# Designing an antibody Fv against L-rhamnose mutarotase

A single tryptophan, held in a loop beside a group of helices, gives this binding site its most recognizable feature. The target is L-rhamnose mutarotase from Bacteroidota, an enzyme that interconverts the two ring forms of the sugar L-rhamnose. The binder is an antibody Fv, with a heavy chain (HC) and a light chain (LC). Every structure here is a computed model, and every shift in binding is a prediction, not a laboratory measurement.

Target sequence: MHLSVQRFCKTMELRNDPSLIEAYKKAHAKGAAWPEITQGMKDVGILDMEIYLLGRKLFMIMDTVADFDHEKAMAELATKPRQGEWEAHMSQFQDSSAEATADQKWQLMERIYKMDE

Starting binder: VH: DVQLQESGPSLVKPSQTLSLTCSVTGDSVSLYIWSWIRKFPGNRLEYMGYVAPFDITHYNPSLKSRISITRDTSKNQYYLDLNSVTTEDTATYYCANDRFDYWGQGTLVTVSA VL: DIVLTQSPATLSVTPGNSVSLSCRASQSIENYLHWYQQKSHESPRLLIKYANRLESGIPSRFSGSGSGTDFTLSINSVETEDFGMYFCQQSDSTPYTFGGGTKLEIK

Co-folded model of the target and the binder:
């Protein structure tokens, strides 16, 4: 028996600066993420998140509760404690404006294959 | 509302270290990237380097190992140290944020005997 | 290092006329090109970011165009307050670099 979840995959590019790529990785190292950010994601129904890097391209996997309404959840996430501050902090490593929300920065990817469907 | 202000000596002797302070209000020095830029006589601008979160730095290779950019997050300040100065280091020095949309007023530093 | 070549070095203009300032990069910098104005005894002021995005508070007579290696700053109907130095700057790769500037003067 498997619990129903939804999965969203997103991509973004980091600025073309090796030193800032290193800083981005340090900001996401074990224990470095702000507790308020993790709690805000949990509060809107995000169950797990992994971020992968190749060169300066990021790939993010976000697993959510089965009844997750992505548009509504992302709008609510943007209002969570310290979320705006975190996104402004992140924007300096990314090709994005300081005022952009996470949903405006991360590009949602189309799933083109799933084995047993 | 971010504001930056340079402070430090206006006259430095050759071979000494040029040391400047940038005082920042309106944003956290610890969370953001902060730069130093200088303008030579004759209107040439040079990007000198930055300090970023986790004390990660980048320096213009033209300055080699002469430059150091550091910060004191408790004072919300960051600093420029330029070693072994010559008269060619005479310039107006600016602090600025990462995106260069906020600049200090600039401070002229003259290097002469 | 990426070299930005600005031309002309000096541009004389009668107020009310329009002008274009050129910035050429030694390699493609996509749209990572920004324009600044600096008047005597002032700090640089950002005008245009990312080749063509007008910064908040900058008059609409300023505009930017181009991508890759060739970029243009245009000023429609130059006003007396527009005289000064104009610099382009690239943020595509470190070290970030500035162009040599164009002096806009009254004639």

Numbering runs sequentially along each chain. Binder residues always carry HC or LC; a residue named without a chain label belongs to the target.

The tryptophan is Trp34. In the starting model HC Leu31, in CDR-H1, packs against it, while the leucine's backbone hydrogen-bonds to His89 and Gln92. Next along the loop, HC Tyr32 lies on His89 and Gln92, and HC Ile33 covers Leu20 and Gln92. CDR-H2 adds HC Tyr50, which hydrogen-bonds to Asp17, HC Pro53 on His89 and Phe93, HC Phe54 on Ala23, Lys26 and Ala27, and HC Ile56 on the same helix. HC Asp98 forms a salt bridge with Arg15. On the light chain, LC Tyr32 reaches Asp95 and LC Tyr96 reaches Arg15.

This design is the first reference. Each mutant is compared with the reference of the moment and replaces it only if it is predicted to bind better.

## HC leucine 31 to tryptophan, with HC isoleucine 56 to arginine

For binding to the target, this pair of swaps is predicted to be strongly detrimental, so the reference stays. The leucine packs on Trp34 and the isoleucine on Ser19, Glu22, Ala23 and Lys26. The mutant settles into no reliable modelled pose, so its contacts cannot explain the result. One plausible strain is arginine's positive charge arriving beside Lys26, but the two swaps are not separated.

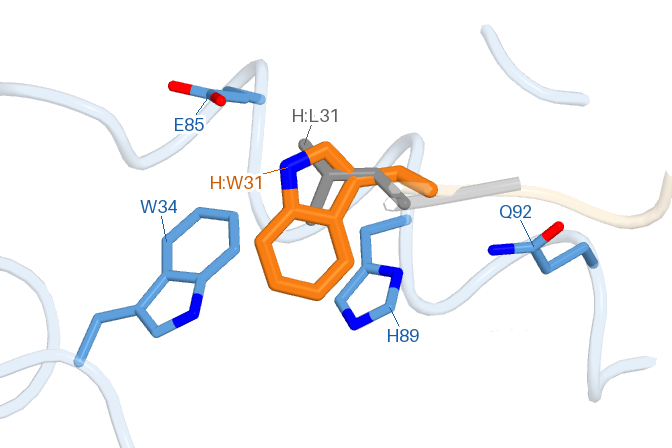
HC leucine 31 to tryptophan laid onto the earlier design's pose, with the old side chain gray, the new one orange, and the target's Trp34, Glu85, His89 and Gln92 blue. Each close-up shows one of several predicted models, with close polar atoms joined by dashes; the text counts only contacts that most of the models share.

## HC leucine 31 to tyrosine

The HC tyrosine 31 mutant is predicted to bind the target less tightly than the reference, which therefore stays. The new ring still packs on Trp34 and adds His89, and the backbone hydrogen bonds to His89 and Gln92 survive. Elsewhere, HC Phe54 loses its contact with Ala23. The larger side chain may disturb its surroundings more than its extra contact repays.

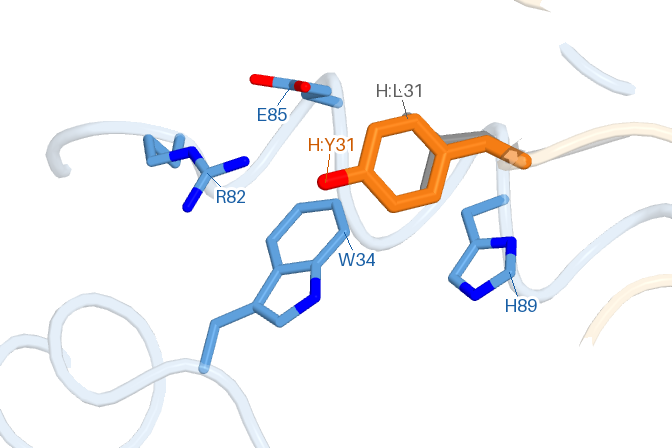
HC leucine 31 to tyrosine, drawn with the target's Trp34, Arg82, Glu85 and His89.

## HC leucine 31 to threonine, with HC tyrosine 32 to glycine

After this double swap in CDR-H1, the binder is predicted to hold on to the target about as tightly as the reference does, and the reference is kept. Threonine gives up Trp34 but touches His89, and its backbone still bonds to His89 and Gln92. Glycine, with no side chain to offer, only grazes Gln92. HC Phe54 again loses Ala23. The surviving backbone bonds may help to hold the loop in place.

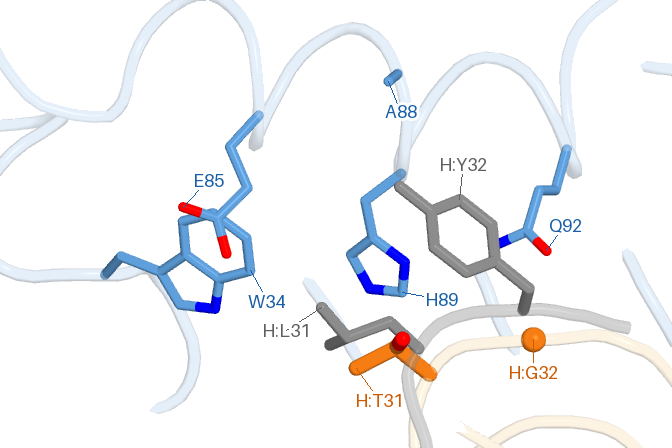
HC leucine 31 to threonine and HC tyrosine 32 to glycine, drawn with the target's Trp34, Glu85, Ala88, His89 and Gln92.

## HC isoleucine 33 to asparagine

For binding to the target, this swap is predicted to be severely detrimental, and the reference stands. The isoleucine packs on Leu20 and Gln92 while its backbone hydrogen-bonds to Gln92. With asparagine the model finds no dependable pose, so there are no new contacts to read. A polar side chain is probably a poor replacement for a greasy one against Leu20.

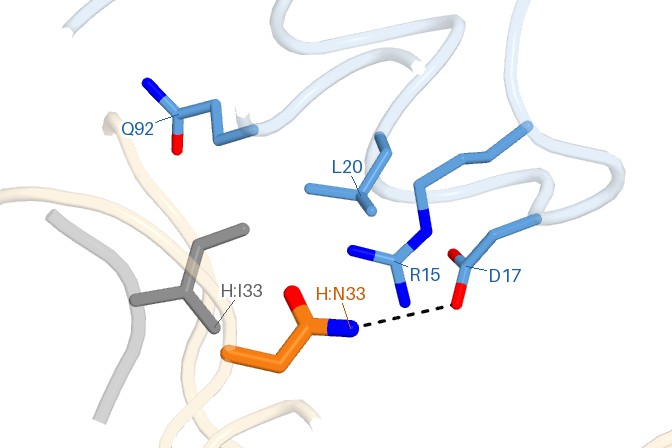
HC isoleucine 33 to asparagine, drawn with the target's Arg15, Asp17, Leu20 and Gln92.

## HC leucine 31 to aspartate, with HC tyrosine 32 to aspartate

The double-aspartate mutant is predicted to bind the target less tightly than the reference, so nothing carries forward. HC Asp31 keeps the backbone bonds to His89 and Gln92 and touches His89, but loses Trp34. HC Asp32 hydrogen-bonds to Gln92 and gives up His89, which HC Pro53 also loses. LC Tyr32 and LC Tyr50 pick up contacts around Ser96 and Ser97, without rescuing the prediction. The likely cost is two negative charges that replace packing and gain no salt bridge.

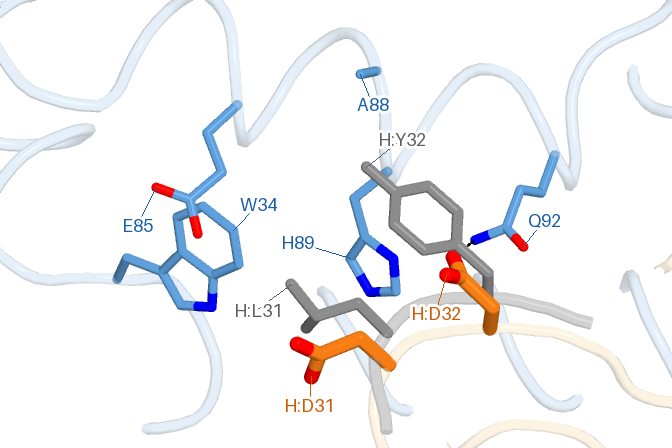
HC leucine 31 to aspartate and HC tyrosine 32 to aspartate, drawn with the target's Trp34, Glu85, Ala88, His89 and Gln92.

## HC tyrosine 32 to methionine

After this swap, the binder is predicted to hold on to the target more tightly than the reference does, and the methionine mutant becomes the new reference. The tyrosine packs on His89 and Gln92; methionine keeps Gln92 and exchanges His89 for Ala88. Around it, HC Arg99 gains a hydrogen bond to Ser96, LC Tyr32 gains one to Ser97, and LC Asn31 gains one to the backbone of Ser97. Methionine's slim, nonpolar chain probably suits the small Ala88.

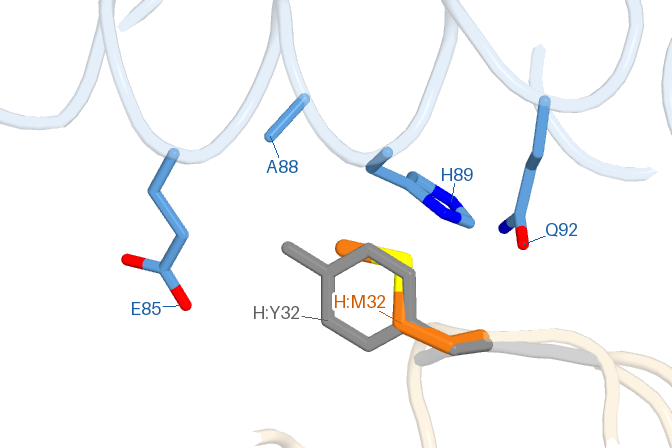
HC tyrosine 32 to methionine, drawn with the target's Glu85, Ala88, His89 and Gln92.

## HC tyrosine 50 to tryptophan, with LC threonine 94 to isoleucine

For binding to the target, this pair is predicted to be strongly detrimental, and the methionine design remains the reference. HC Tyr50 hydrogen-bonds to Asp17 and packs on it and on Leu20; tryptophan loses Asp17 and rests on Ser19 and Leu20. In CDR-L3, LC Thr94 barely meets Asp17, whereas isoleucine packs on it. HC Pro53 loses Phe93, and LC Tyr96 loses its bond to Asp17. The missing polar contacts with Asp17 may matter most, though the pair leaves the blame shared.

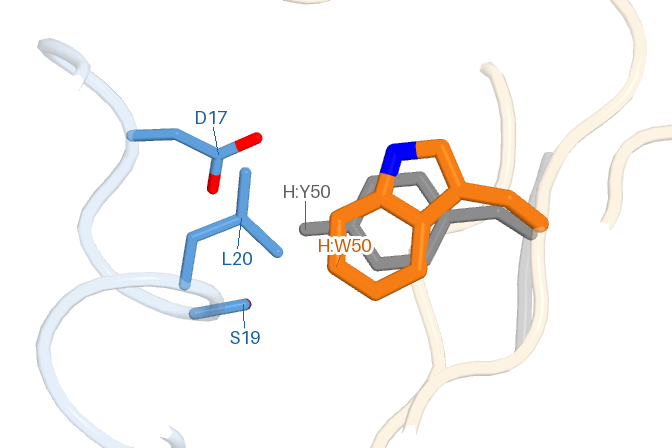
HC tyrosine 50 to tryptophan, drawn with the target's Asp17, Ser19 and Leu20.

## HC proline 53 to serine

The HC serine 53 mutant is predicted to bind the target far less tightly than the reference, which stays in place. The proline packs on His89 and Phe93. Serine instead hydrogen-bonds to His89, and its backbone bonds to Gln92, but the whole pose shifts. HC Leu31 leaves Trp34 and Glu85 and loses its backbone bond to His89, while HC Met32 moves onto Ser91 and Ala98. New hydrogen bonds apparently do not make up for the lost nonpolar contact with Phe93.

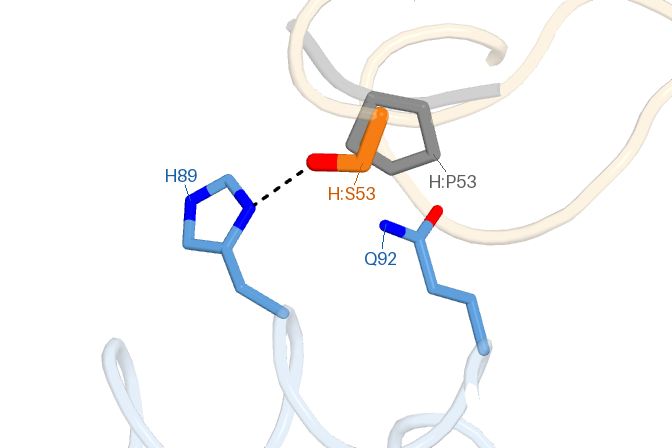
HC proline 53 to serine, with the old binder laid onto the new pose and the target's His89 and Gln92 drawn.

## HC methionine 32 to histidine, with HC arginine 99 to asparagine

After these two swaps, the binder is predicted to hold on to the target more loosely than the reference does, so neither is kept. Histidine hydrogen-bonds to Gln92 but loses Ala88. In CDR-H3, HC Arg99 sits near the like-charged Arg15 yet hydrogen-bonds to Ser96 and to the backbone of Ser91 and Gln94; asparagine makes no steady contact at all. Its shorter side chain may simply fail to reach, but the result belongs to both swaps.

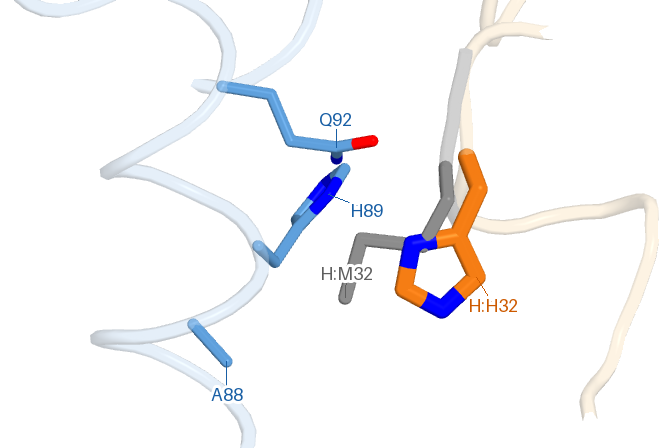
HC methionine 32 to histidine, drawn with the target's Ala88, His89 and Gln92.

## HC isoleucine 33 to histidine

For binding to the target, this swap is predicted to be severely detrimental, and the reference is unchanged. Histidine is far from idle: its side chain hydrogen-bonds to Arg15 and Gln92 and packs on Arg15 and Leu20. But the isoleucine's backbone bond to Gln92 disappears, the pose shifts, and HC Leu31 again leaves Trp34. As with asparagine here, a polar side chain seems ill suited to a position that rests on Leu20.

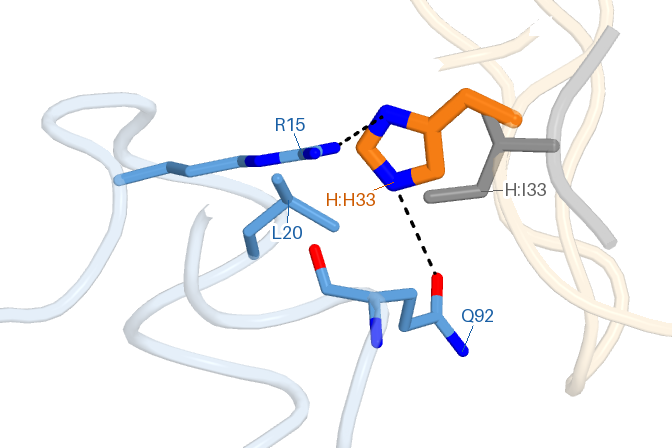
HC isoleucine 33 to histidine, with the old binder laid onto the new pose and the target's Arg15, Leu20 and Gln92 drawn.

## HC isoleucine 33 to leucine, with HC tyrosine 50 to phenylalanine

The mutant carrying these two conservative swaps is predicted to bind the target far less tightly than the reference, which holds. Leucine packs on Arg15, Leu20 and Gln92 but loses the backbone bond to Gln92. Phenylalanine keeps Leu20 and gives up Asp17, as expected once tyrosine's hydroxyl is gone. The pose shifts, and HC Leu31 leaves Trp34. The two changes cannot be told apart.

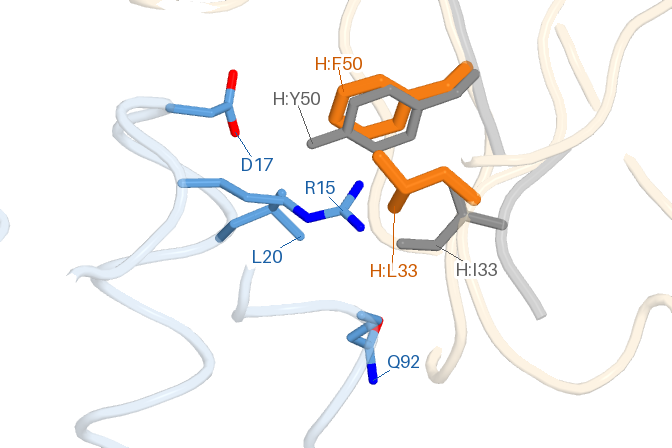
HC isoleucine 33 to leucine and HC tyrosine 50 to phenylalanine, with the old binder laid onto the new pose and the target's Arg15, Asp17, Leu20 and Gln92 drawn.

## LC tyrosine 32 to lysine, with LC threonine 94 to proline

After this light-chain pair, the binder is predicted to hold on to the target more tightly than the reference does, and both swaps enter the new reference. In CDR-L1, the tyrosine hydrogen-bonds to Asp95 and Ser97; lysine forms a salt bridge with Asp95, despite lying near the like-charged Arg56. In CDR-L3, proline packs on Asp17, which threonine hardly meets. HC Arg99 loses its bond to Ser96. Opposite charges at Asp95 offer a plausible reason, but the proline may contribute too.

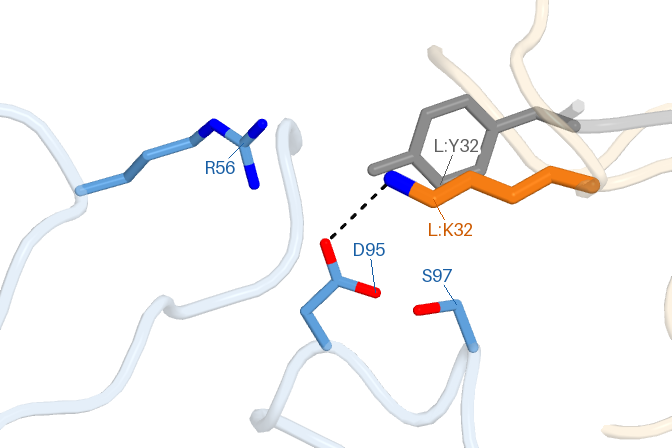
LC tyrosine 32 to lysine, drawn with the target's Arg56, Asp95 and Ser97.

## LC tyrosine 96 to histidine

For binding to the target, this CDR-L3 swap is predicted to be roughly neutral, so the reference stays. The tyrosine hydrogen-bonds to Arg15 and Asp17; histidine makes only slight contact with Arg15. Those bonds look dispensable in the model, perhaps because HC Asp98 and HC Tyr50 already engage the same two residues.

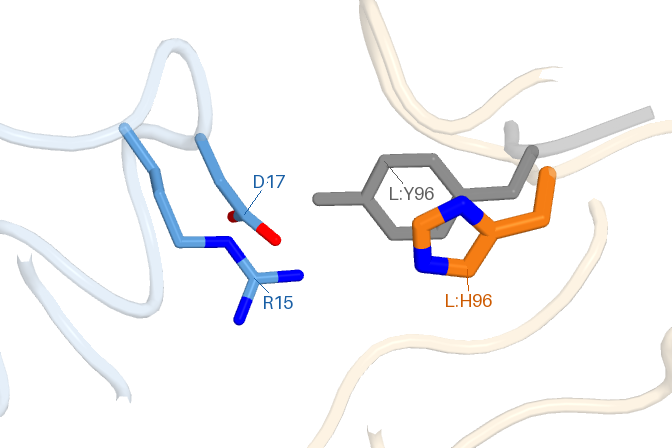
LC tyrosine 96 to histidine, drawn with the target's Arg15 and Asp17.

## HC leucine 31 to phenylalanine, with HC phenylalanine 54 to leucine

The mutant with these swaps is predicted to bind the target far less tightly than the reference, and neither is adopted. HC Phe31 keeps Trp34, His89 and the backbone bonds but loses Glu85. HC Leu54 holds only Lys26, where the phenylalanine also covers Ala23 and Ala27. The smaller side chain at 54 probably leaves part of the helix uncovered, though its share of the loss is not isolated.

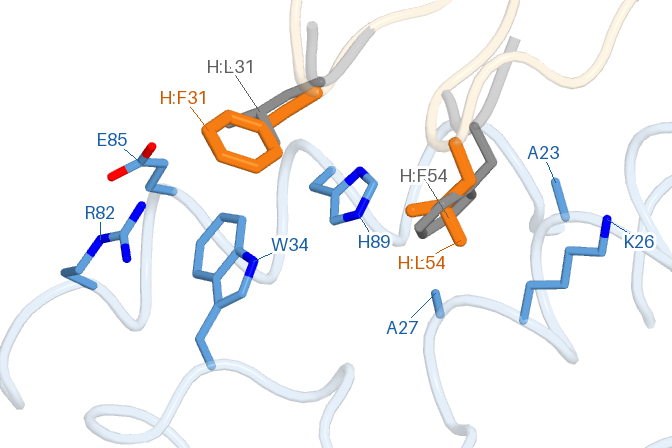
HC leucine 31 to phenylalanine and HC phenylalanine 54 to leucine, drawn with the target's Ala23, Lys26, Ala27, Trp34, Arg82, Glu85 and His89.

## LC serine 93 to glycine

After this swap, the binder is predicted to hold on to the target about as tightly as the reference does, and the reference is retained. Serine and glycine alike make only marginal contact with Asn16, in CDR-L3. LC Tyr96 loses its bond to Arg15, while HC Arg99 gains one to the backbone of Gln94. A side chain that does so little has little to lose.

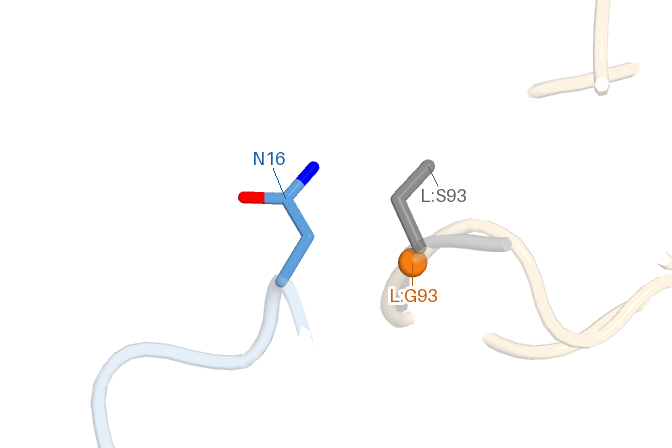
LC serine 93 to glycine, drawn with the target's Asn16.

## LC asparagine 31 to serine

For binding to the target, this CDR-L1 swap is predicted to be about neutral, and the reference does not change. In the current model the asparagine makes only a faint contact with Ser97, and the shorter serine makes none that lasts. The position appears to lie at the margin of the interface.

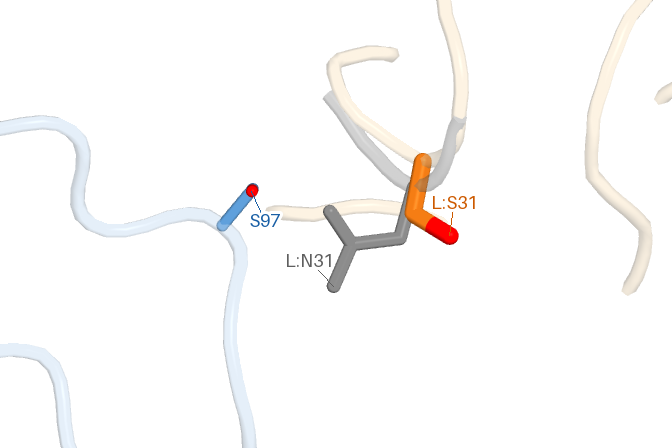
LC asparagine 31 to serine, drawn with the target's Ser97.

## HC leucine 31 to isoleucine, with HC tyrosine 50 to tryptophan

The mutant with this pair is predicted to bind the target far less tightly than the reference, which remains. Isoleucine reproduces the leucine's contacts with Trp34, Glu85, His89 and Gln92. Tryptophan keeps Leu20 but loses Asp17, HC Pro53 loses Phe93, and LC Tyr96 loses Arg15. The contacts point toward position 50, where tyrosine's polar group is missing, but they do not prove it.

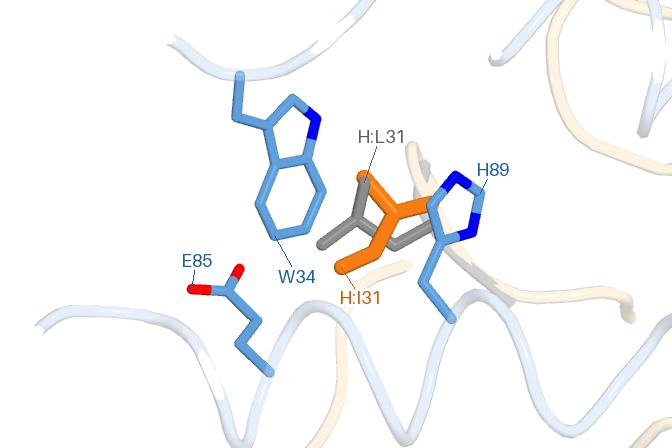
HC leucine 31 to isoleucine, drawn with the target's Trp34, Glu85 and His89.

## HC methionine 32 to glycine, with HC threonine 57 to serine

After these swaps, the binder is predicted to hold on to the target about as tightly as the reference does, so the reference is kept. Glycine loses Ala88 and just brushes Gln92. HC Ser57, like the threonine before it, has only a light contact with Ser19. HC Leu31 loses Glu85 and LC Tyr96 loses Arg15. The contacts do not explain why so much can go at so little predicted cost.

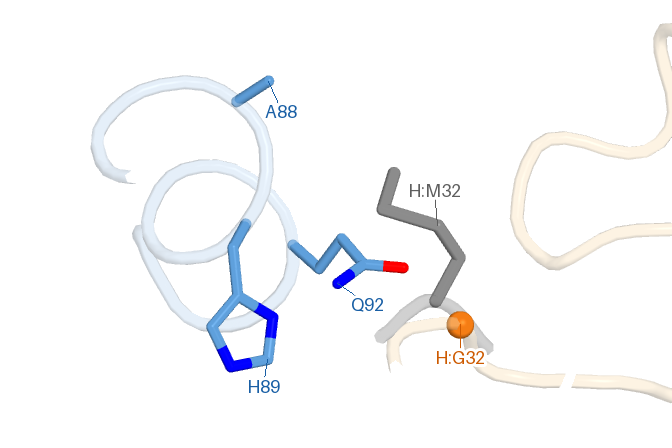
HC methionine 32 to glycine, drawn with the target's Ala88, His89 and Gln92.

## The best design

The overall best carries HC Met32, LC Lys32 and LC Pro94, and is predicted to bind far better than the starting binder. Whether it binds in reality is unknown.

Final binder: VH: DVQLQESGPSLVKPSQTLSLTCSVTGDSVSLMIWSWIRKFPGNRLEYMGYVAPFDITHYNPSLKSRISITRDTSKNQYYLDLNSVTTEDTATYYCANDRFDYWGQGTLVTVSA VL: DIVLTQSPATLSVTPGNSVSLSCRASQSIENKLHWYQQKSHESPRLLIKYANRLESGIPSRFSGSGSGTDFTLSINSVETEDFGMYFCQQSDSPPYTFGGGTKLEIK

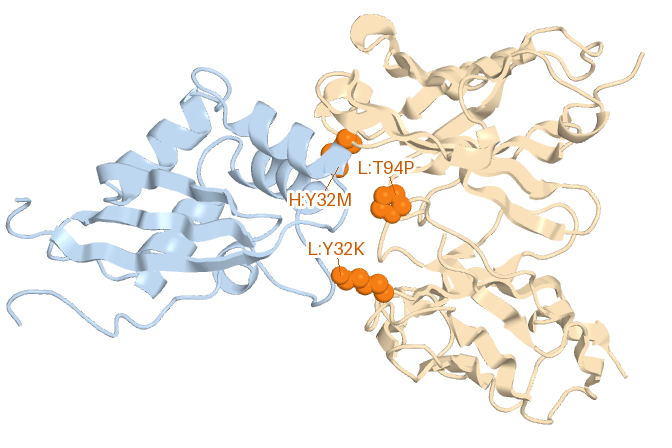
The whole final complex, with the target pale blue, the binder pale orange, and the side chains that differ from the start as orange spheres.

## What this target wants from a binder

The predictions favor a nonpolar core from the heavy chain. HC position 33 wants isoleucine, over Leu20 and Gln92: asparagine and histidine each fail badly alone, and leucine fails alongside a change at 50. HC position 53 favors proline against His89 and Phe93. Phenylalanine at 54 and isoleucine at 56 cover the helix around Ala23 and Lys26, but each was changed only together with position 31, so their importance is less certain.

HC position 50 appears to need tyrosine, which packs on Leu20 and hydrogen-bonds to Asp17. Tryptophan and phenylalanine both lose Asp17 in poorly ranked mutants, though always with a second swap. Leucine remains the best choice seen at HC 31, beside Trp34; tyrosine there is predicted to be worse. HC position 32 favors methionine over tyrosine, but glycine's near-neutral results suggest a tolerant site.

At the edges, charge and reach count. Lysine at LC 32 suits Asp95, and proline at LC 94 suits Asp17, with credit shared between them. HC Asp98 pairs with Arg15 throughout and remains untested. LC positions 31, 93 and 96 accept the changes tried, so they look like places to vary. The predictions advise against polar replacements at HC 33 and 53, and against aspartates in CDR-H1 that find no positive partner.